# Varying a minibinder against a bacterial immunity protein

The target is immunity protein 22 of a polymorphic toxin system from Gammaproteobacteria.

Target sequence: MKISIEEFLKTGKFGSLELGTPKEQAISILGTPDSDTDLGETGSILLYAWYELFFDQELKLYSIQNDNYDPKDADSYSFKNEKIEIEPWFLNGKENQSITEIVEIFCTHDMDYEIIDYYGREAIKLASGVVVDFDEEENEHGIKPLIGIRFWP

Starting binder sequence: LNIRRELEPFAGEFIDIYLEFSLKRTLKEEAPGLTFDEIIAAVEKDPEVRRRVVRSVRDFMRRQRARQ

Here is the predicted structure of the unmutated complex.
Amino acid sequence: MKISIEEFLKTGKFGSLELGTPKEQAISILGTPDSDTDLGETGSILLYAWYELFFDQELKLYSIQNDNYDPKDADSYSFKNEKIEIEPWFLNGKENQSITEIVEIFCTHDMDYEIIDYYGREAIKLASGVVVDFDEEENEHGIKPLIGIRFWP
Amino acid sequence: LNIRRELEPFAGEFIDIYLEFSLKRTLKEEAPGLTFDEIIAAVEKDPEVRRRVVRSVRDFMRRQRARQ
Repeated sequence: MKISIEEFLKTGKFGSLELGTPKEQAISILGTPDSDTDLGETGSILLYAWYELFFDQELKLYSIQNDNYDPKDADSYSFKNEKIEIEPWFLNGKENQSITEIVEIFCTHDMDYEIIDYYGREAIKLASGVVVDFDEEENEHGIKPLIGIRFWP
Repeated sequence: LNIRRELEPFAGEFIDIYLEFSLKRTLKEEAPGLTFDEIIAAVEKDPEVRRRVVRSVRDFMRRQRARQ
């Protein structure tokens, strides 16, 4: 099954997964995770490369993010296992993607957005509720690098 | 340098677990082989890794508190 990051940004769906999906069903759909981290009363985290799926104490999916995008490391944006392959869209290793360039991609695809402050960082909030955010510090080219995509309603 | 001191406003039992999770992924550790102290030592040698991990843990804690 292919998981489109374009579709995730547009809809908040990660393949056939929606928020509220039971953890056992998510594993059945996505295959074997790289890790399953128990956070006690705060729930647990499944890791598929750098894609993190957060489950509450009732074992329901409540957040999906990639919190470690690095264009110099394909493992940070590409993933394939026995059941799925991620189609990463613009998370594709292109360096120095600015917030302006990403906004232009969204405009080209008729996606509604707003620019927000996300814990002190510039970010794009899409109509789906998915957030795309940028580092607070500029790199050597004067660009605040793309660092993540996050669905945390 | 004490990464826990930078995270003091967010102290709690699960912060060390999420800190270790974030450190392992940032360092791309696939197999268990580093103790928590070794992970802390590795992070302290690389200011960029340290900055990214601190950000990740702070964001997680802020979002968890907002769910309360």

Every structure and every effect on binding described here comes from computation, not from experiment.

## 1. Phe60 to Trp and Arg62 to Ala

What happens when the binder's fourth helix takes two changes, Phe60 to Trp and Arg62 to Ala?

Prediction: Binding is expected to stay about the same. Phe60 rests against the target's Leu39 and Phe54, and the larger Trp also reaches its Thr42 and Trp152. Ala62 still touches target Tyr119, as Arg did, while binder Arg55 loses its salt bridge to target Asp135. The wider coverage brings no net benefit in this pairing, and the starting binder remains the parent sequence.

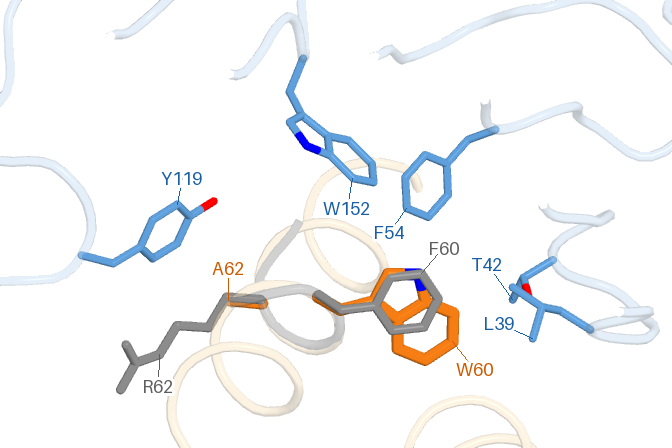
Phe60 to Trp and Arg62 to Ala, with old side chains in gray, new ones in orange, and target Leu39, Thr42, Phe54, Tyr119 and Trp152 in blue. Only one of the repeated predictions is pictured each time, with dashes for its possible hydrogen bonds; the description keeps to bonds found in a majority of the models.

## 2. Asp59 to Asn and Arg63 to Glu

How does the same helix respond to Asp59 to Asn together with Arg63 to Glu?

Prediction: The model finds little difference in binding. Asn59 replaces a salt bridge to target Arg121 with a hydrogen bond and removes a negative charge near target Asp67. Glu63 hydrogen bonds to target Tyr118 and Tyr119 instead of Gln65 and Tyr118, and removes a positive charge near target Arg150. Relieved repulsion may offset the lost bonds. Neither change is kept.

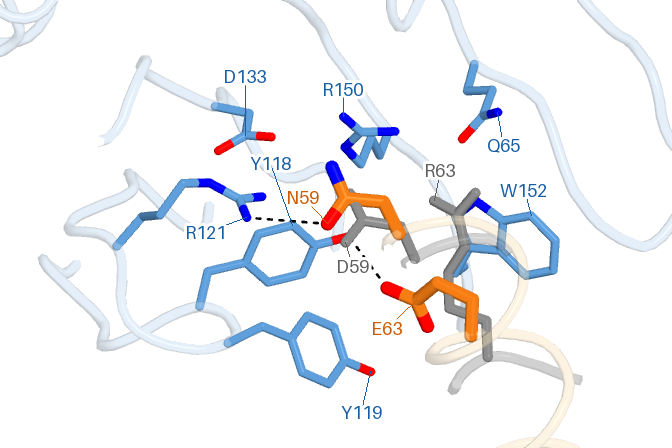
Asp59 to Asn and Arg63 to Glu among target Gln65, Tyr118, Tyr119, Arg121 and Arg150.

## 3. Thr26 to Ser and Arg62 to Ile

What follows from Thr26 to Ser in the binder's second helix, combined with Arg62 to Ile in the fourth?

Prediction: There is no clear predicted gain or loss. Thr26 only grazes target Trp50 and Asn68, and Ser grazes just Trp50, so little seems to be at stake. Ile62 lies against target Tyr119 just as Arg and Ala do, suggesting that this contact needs no particular side chain. The parent sequence stays.

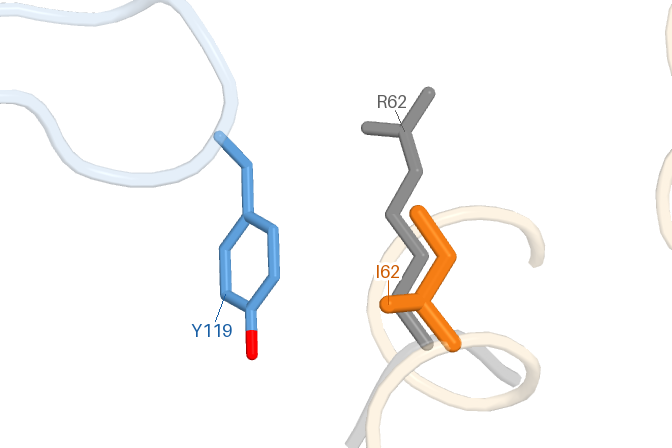
Arg62 to Ile beside target Tyr119.

## 4. Ile17 to Leu

Does Ile17 to Leu, an exchange of isomers in the binder's second helix, make a difference?

Prediction: The change is predicted to boost binding. Both side chains sit against target Leu39, and elsewhere binder Lys28 stops packing against target Asp73, so the contacts do not explain the gain. Leu branches farther from the backbone and generally suits helices better, which may help. This design becomes the parent sequence.

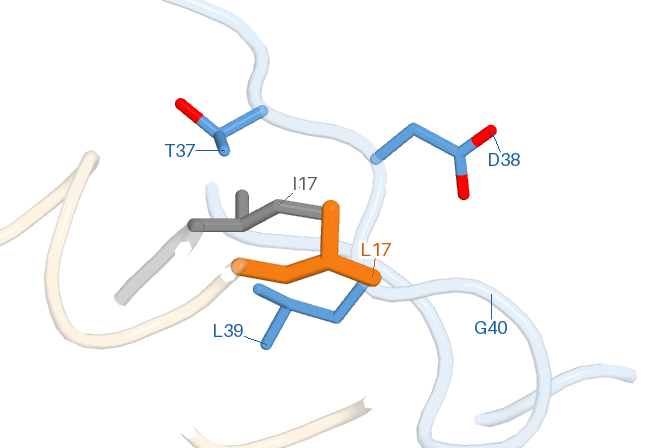
Ile17 to Leu next to target Thr37, Asp38, Leu39 and Gly40.

## 5. Phe21 to Ser

One turn along that helix, what does Phe21 to Ser do?

Prediction: This design is expected to be a weaker binder. The Phe ring spans Thr37, Ile45, Leu47 and Glu52 on the target's strands. Ser forms a hydrogen bond to Thr37 but reaches none of the others, and binder Arg25 loses its salt bridge to target Asp67. The new bond probably cannot make up for uncovering a partly hydrophobic patch. Phe21 stays.

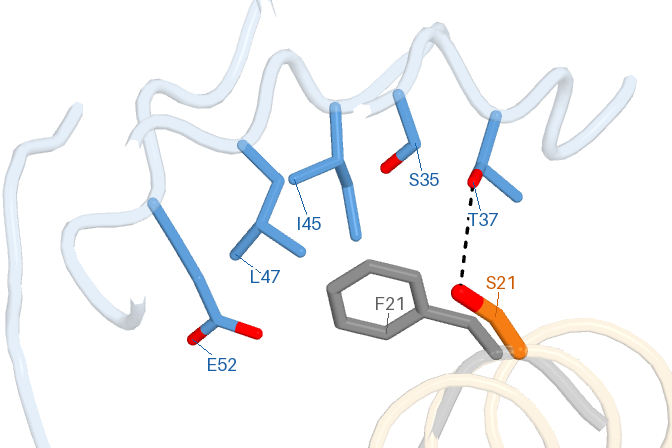
Phe21 to Ser facing target Ser35, Thr37, Ile45, Leu47 and Glu52.

## 6. Phe14 to Ala

How does the binder fare with Phe14 to Ala, earlier in the second helix?

Prediction: It is about as likely to bind as before, by the model. Phe14 leans on target Thr42, whereas Ala only brushes target Leu39 and Thr42. This ring apparently contributes little, a reminder that a contact can be present without being important. The change is not carried forward.

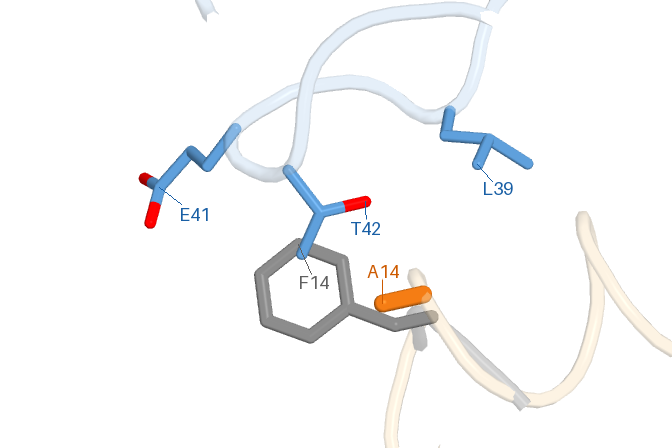
Phe14 to Ala near target Leu39, Glu41 and Thr42.

## 7. Arg55 to Lys

What is the effect of Arg55 to Lys in the binder's fourth helix?

Prediction: The result is a large predicted loss of binding. Arg55 lies against target Arg121 and Ile147 and forms a salt bridge with target Asp135. With Lys, the model cannot place the binder reliably, so the new contacts are unknown. Charge alone seems insufficient: the flat guanidinium group of Arg can stack on another Arg despite their like charges while also bonding to a carboxylate, which Lys may fail to reproduce. Arg55 is retained.

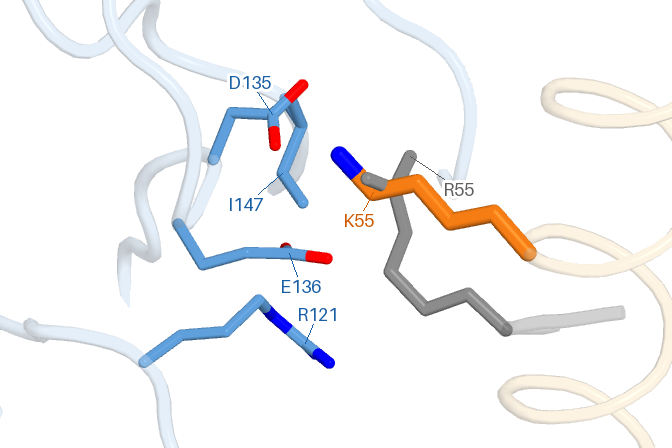
Arg55 to Lys, laid onto the parent's pose, with target Arg121, Asp135, Glu136 and Ile147.

## 8. Phe14 to Thr

Back in the second helix, what comes of Phe14 to Thr?

Prediction: Modelled binding is essentially unchanged. The small, polar Thr touches target Thr42, as Phe does. With Phe, Ala and Thr performing alike, the position looks tolerant of both size and polarity. The parent sequence keeps Phe14.

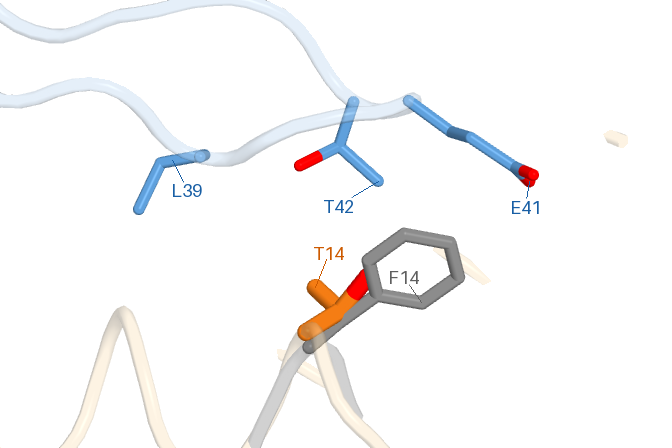
Phe14 to Thr alongside target Leu39, Glu41 and Thr42.

## 9. Lys28 to Arg

Does Lys28 to Arg, in the loop after the binder's second helix, alter binding?

Prediction: No appreciable effect is expected. Lys28 touches target Trp50 and forms a salt bridge with target Asp73, while Arg merely skims Trp50. Elsewhere, binder Asp59 gains a salt bridge to target Arg150. The loop contacts may be minor, or the new bridge may compensate for them. Lys28 stays.

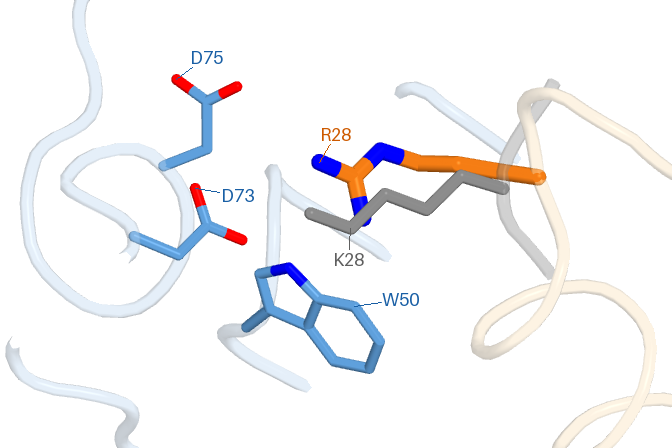
Lys28 to Arg near target Trp50, Asp73 and Asp75.

## 10. Phe21 to His and Arg63 to Asn

What if Phe21 to His in the second helix is paired with Arg63 to Asn in the fourth?

Prediction: The design is expected to be a stronger binder. His21 keeps a ring against target Thr37, Ile45 and Leu47 and adds hydrogen bonds to target Thr37 and Glu52. Unlike Ser, it offers polarity while still covering the patch. Binder Tyr18 also gains a hydrogen bond to that Glu52.

Asn63 gives up the bond to target Gln65 but keeps the one to Tyr118, and adds bonds to target Tyr119, including through the backbone. It also removes the positive charge near target Arg150. Either change could account for the gain, and both enter the parent sequence.

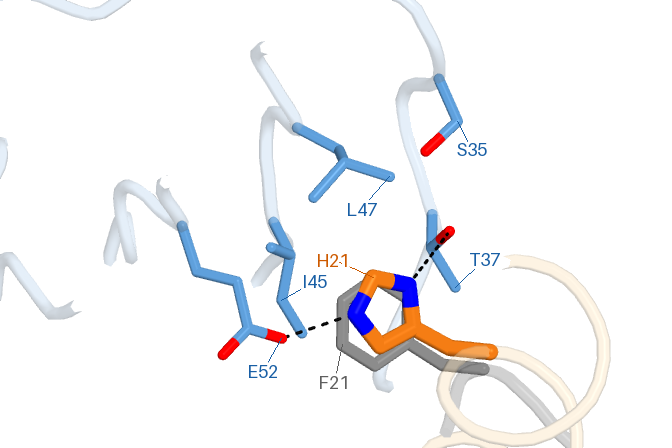
Phe21 to His facing target Ser35, Thr37, Ile45, Leu47 and Glu52.

## 11. Lys45 to Ala

In the binder's third helix, what does Lys45 to Ala do?

Prediction: Computed binding holds level. Neither Lys nor Ala makes lasting contact with the target, so this positive charge appears dispensable. The parent sequence is unchanged.

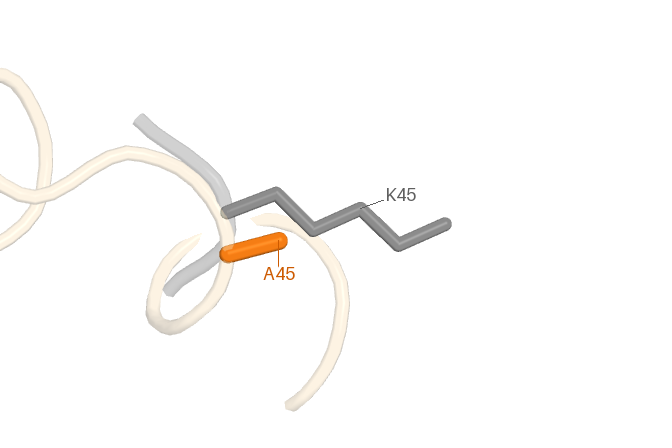
Lys45 to Ala, with no target residue close enough to be drawn.

## 12. Ile39 to Leu

And what does Ile39 to Leu do in the same helix?

Prediction: It is predicted to boost binding greatly. Neither side chain has steady contact with the target, and the only new contact, binder Lys28 against target Trp50, hardly explains so large an effect. Leu may improve the binder's own helical packing and so position the interface better, though that is conjecture. This design becomes the parent sequence.

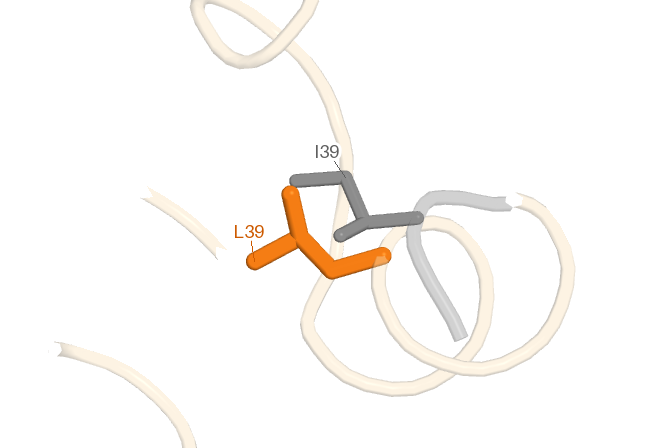
Ile39 to Leu, with no target residue near enough to show.

## 13. Arg25 to Val and Arg51 to Lys

How do Arg25 to Val in the second helix and Arg51 to Lys in the fourth work together?

Prediction: The pair is predicted to diminish binding. Val25 still touches target Leu47 and Trp50 but cannot form the salt bridges that Arg makes with target Glu52 and Asp67. Nearby, binder Tyr18 loses hold of target Glu52, and binder His21 of target Leu47. Lys51 preserves the bridge to target Asp135 and adds another to Glu137. Position 25 is therefore the likelier cause, although it is not tested alone. Both changes are dropped.

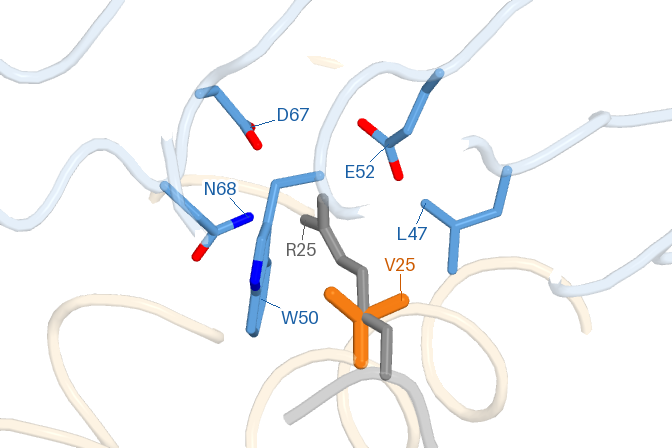
Arg25 to Val among target Leu47, Trp50, Glu52, Asp67 and Asn68.

## 14. Arg52 to Glu

What does Arg52 to Glu, a charge reversal in the fourth helix, mean for binding?

Prediction: The model sees about the same binding. Both side chains only graze target Asn68, which suggests a peripheral position where charge matters little. The parent sequence keeps Arg52.

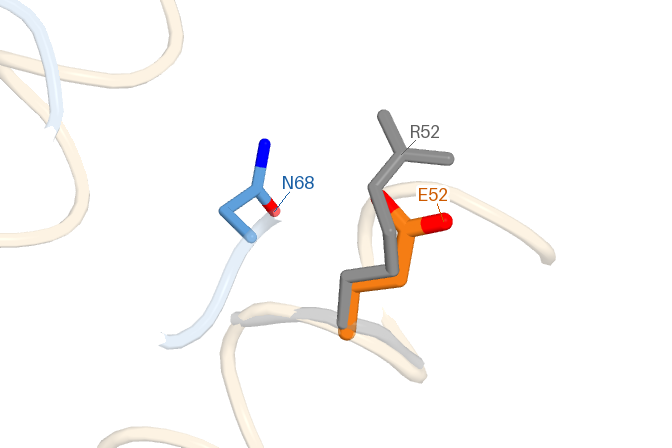
Arg52 to Glu beside target Asn68.

## 15. Ile15 to Ala and Arg50 to Ala

What results from Ile15 to Ala in the second helix along with Arg50 to Ala in the fourth?

Prediction: This design is more likely to bind, by the model. Neither position steadily touches the target before or after. Binder Arg55 now sits close to the like charge of target Arg121, so the contacts offer no clear explanation. Ala favors helices and may steady those that face the target, but the two changes cannot be credited separately. Both join the parent sequence.

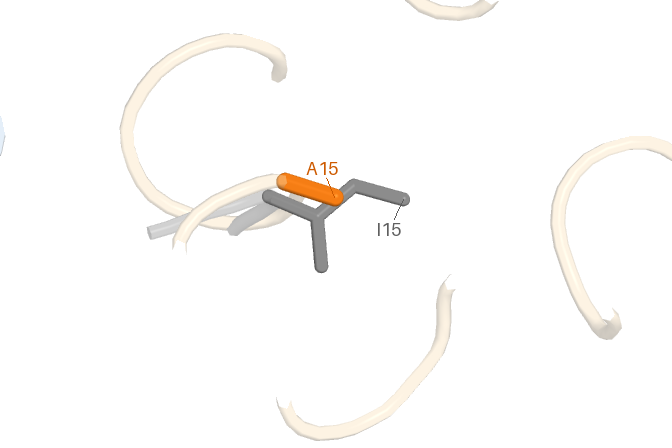
Ile15 to Ala, with no target residue within drawing range.

## 16. Arg52 to Gly

How does the fourth helix take Arg52 to Gly?

Prediction: Binding is predicted to remain much as it is. In this parent, Arg52 forms a salt bridge with target Asp70, while Gly makes no lasting contact. Binder Glu48 also ceases to lie near the like charge of target Asp135. Taken with the Glu variant, this suggests that the side chain at 52 adds little. The change is not kept.

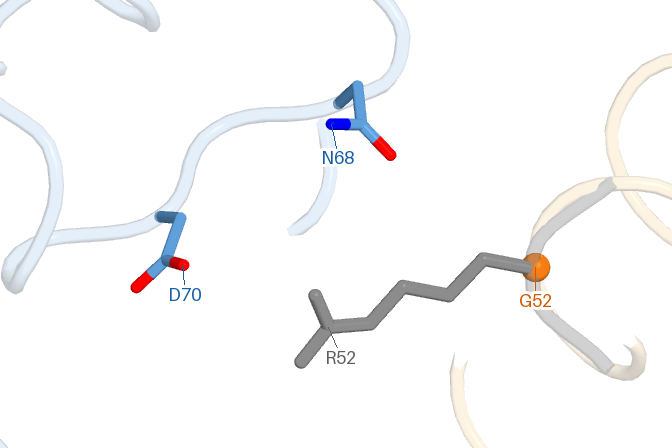
Arg52 to Gly near target Asn68 and Asp70.

## What this target wants from a binder

Design 15 ranks highest and is expected to be a far stronger binder than the start. It carries Ile15 to Ala, Ile17 to Leu, Phe21 to His, Ile39 to Leu, Arg50 to Ala and Arg63 to Asn.

Final binder sequence: LNIRRELEPFAGEFADLYLEHSLKRTLKEEAPGLTFDELIAAVEKDPEVARRVVRSVRDFMRNQRARQ

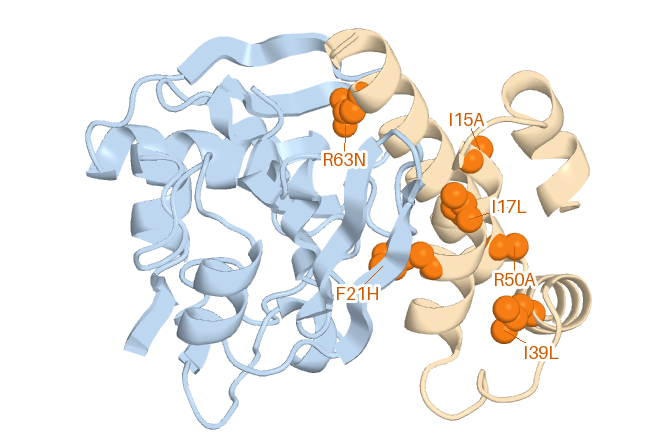
The whole final complex, with the target in pale blue, the binder in pale orange and side chains that differ from the start as orange spheres.

Along the binder's second helix, the predictions favor Leu17 against target Leu39 and a ring at 21 over target Thr37, Ile45 and Leu47. The preferred combination has His21 bonding to target Thr37 and Glu52, together with a neutral Asn63 in the fourth helix bonding to target Tyr118 and Tyr119. The predictions also favor Arg55 between target Arg121, Ile147 and Asp135, and probably Arg25 reaching target Glu52 and Asp67.

Away from the interface, they favor binder Leu39 strongly, and Ala15 and Ala50 as a pair. Binder positions 14, 26, 28, 45, 52 and 62 tolerate the substitutions tried. What they disfavor is shrinking the ring at 21 to Ser, pairing Val25 with Lys51 and, above all, replacing Arg55 with Lys, even though the charge stays the same.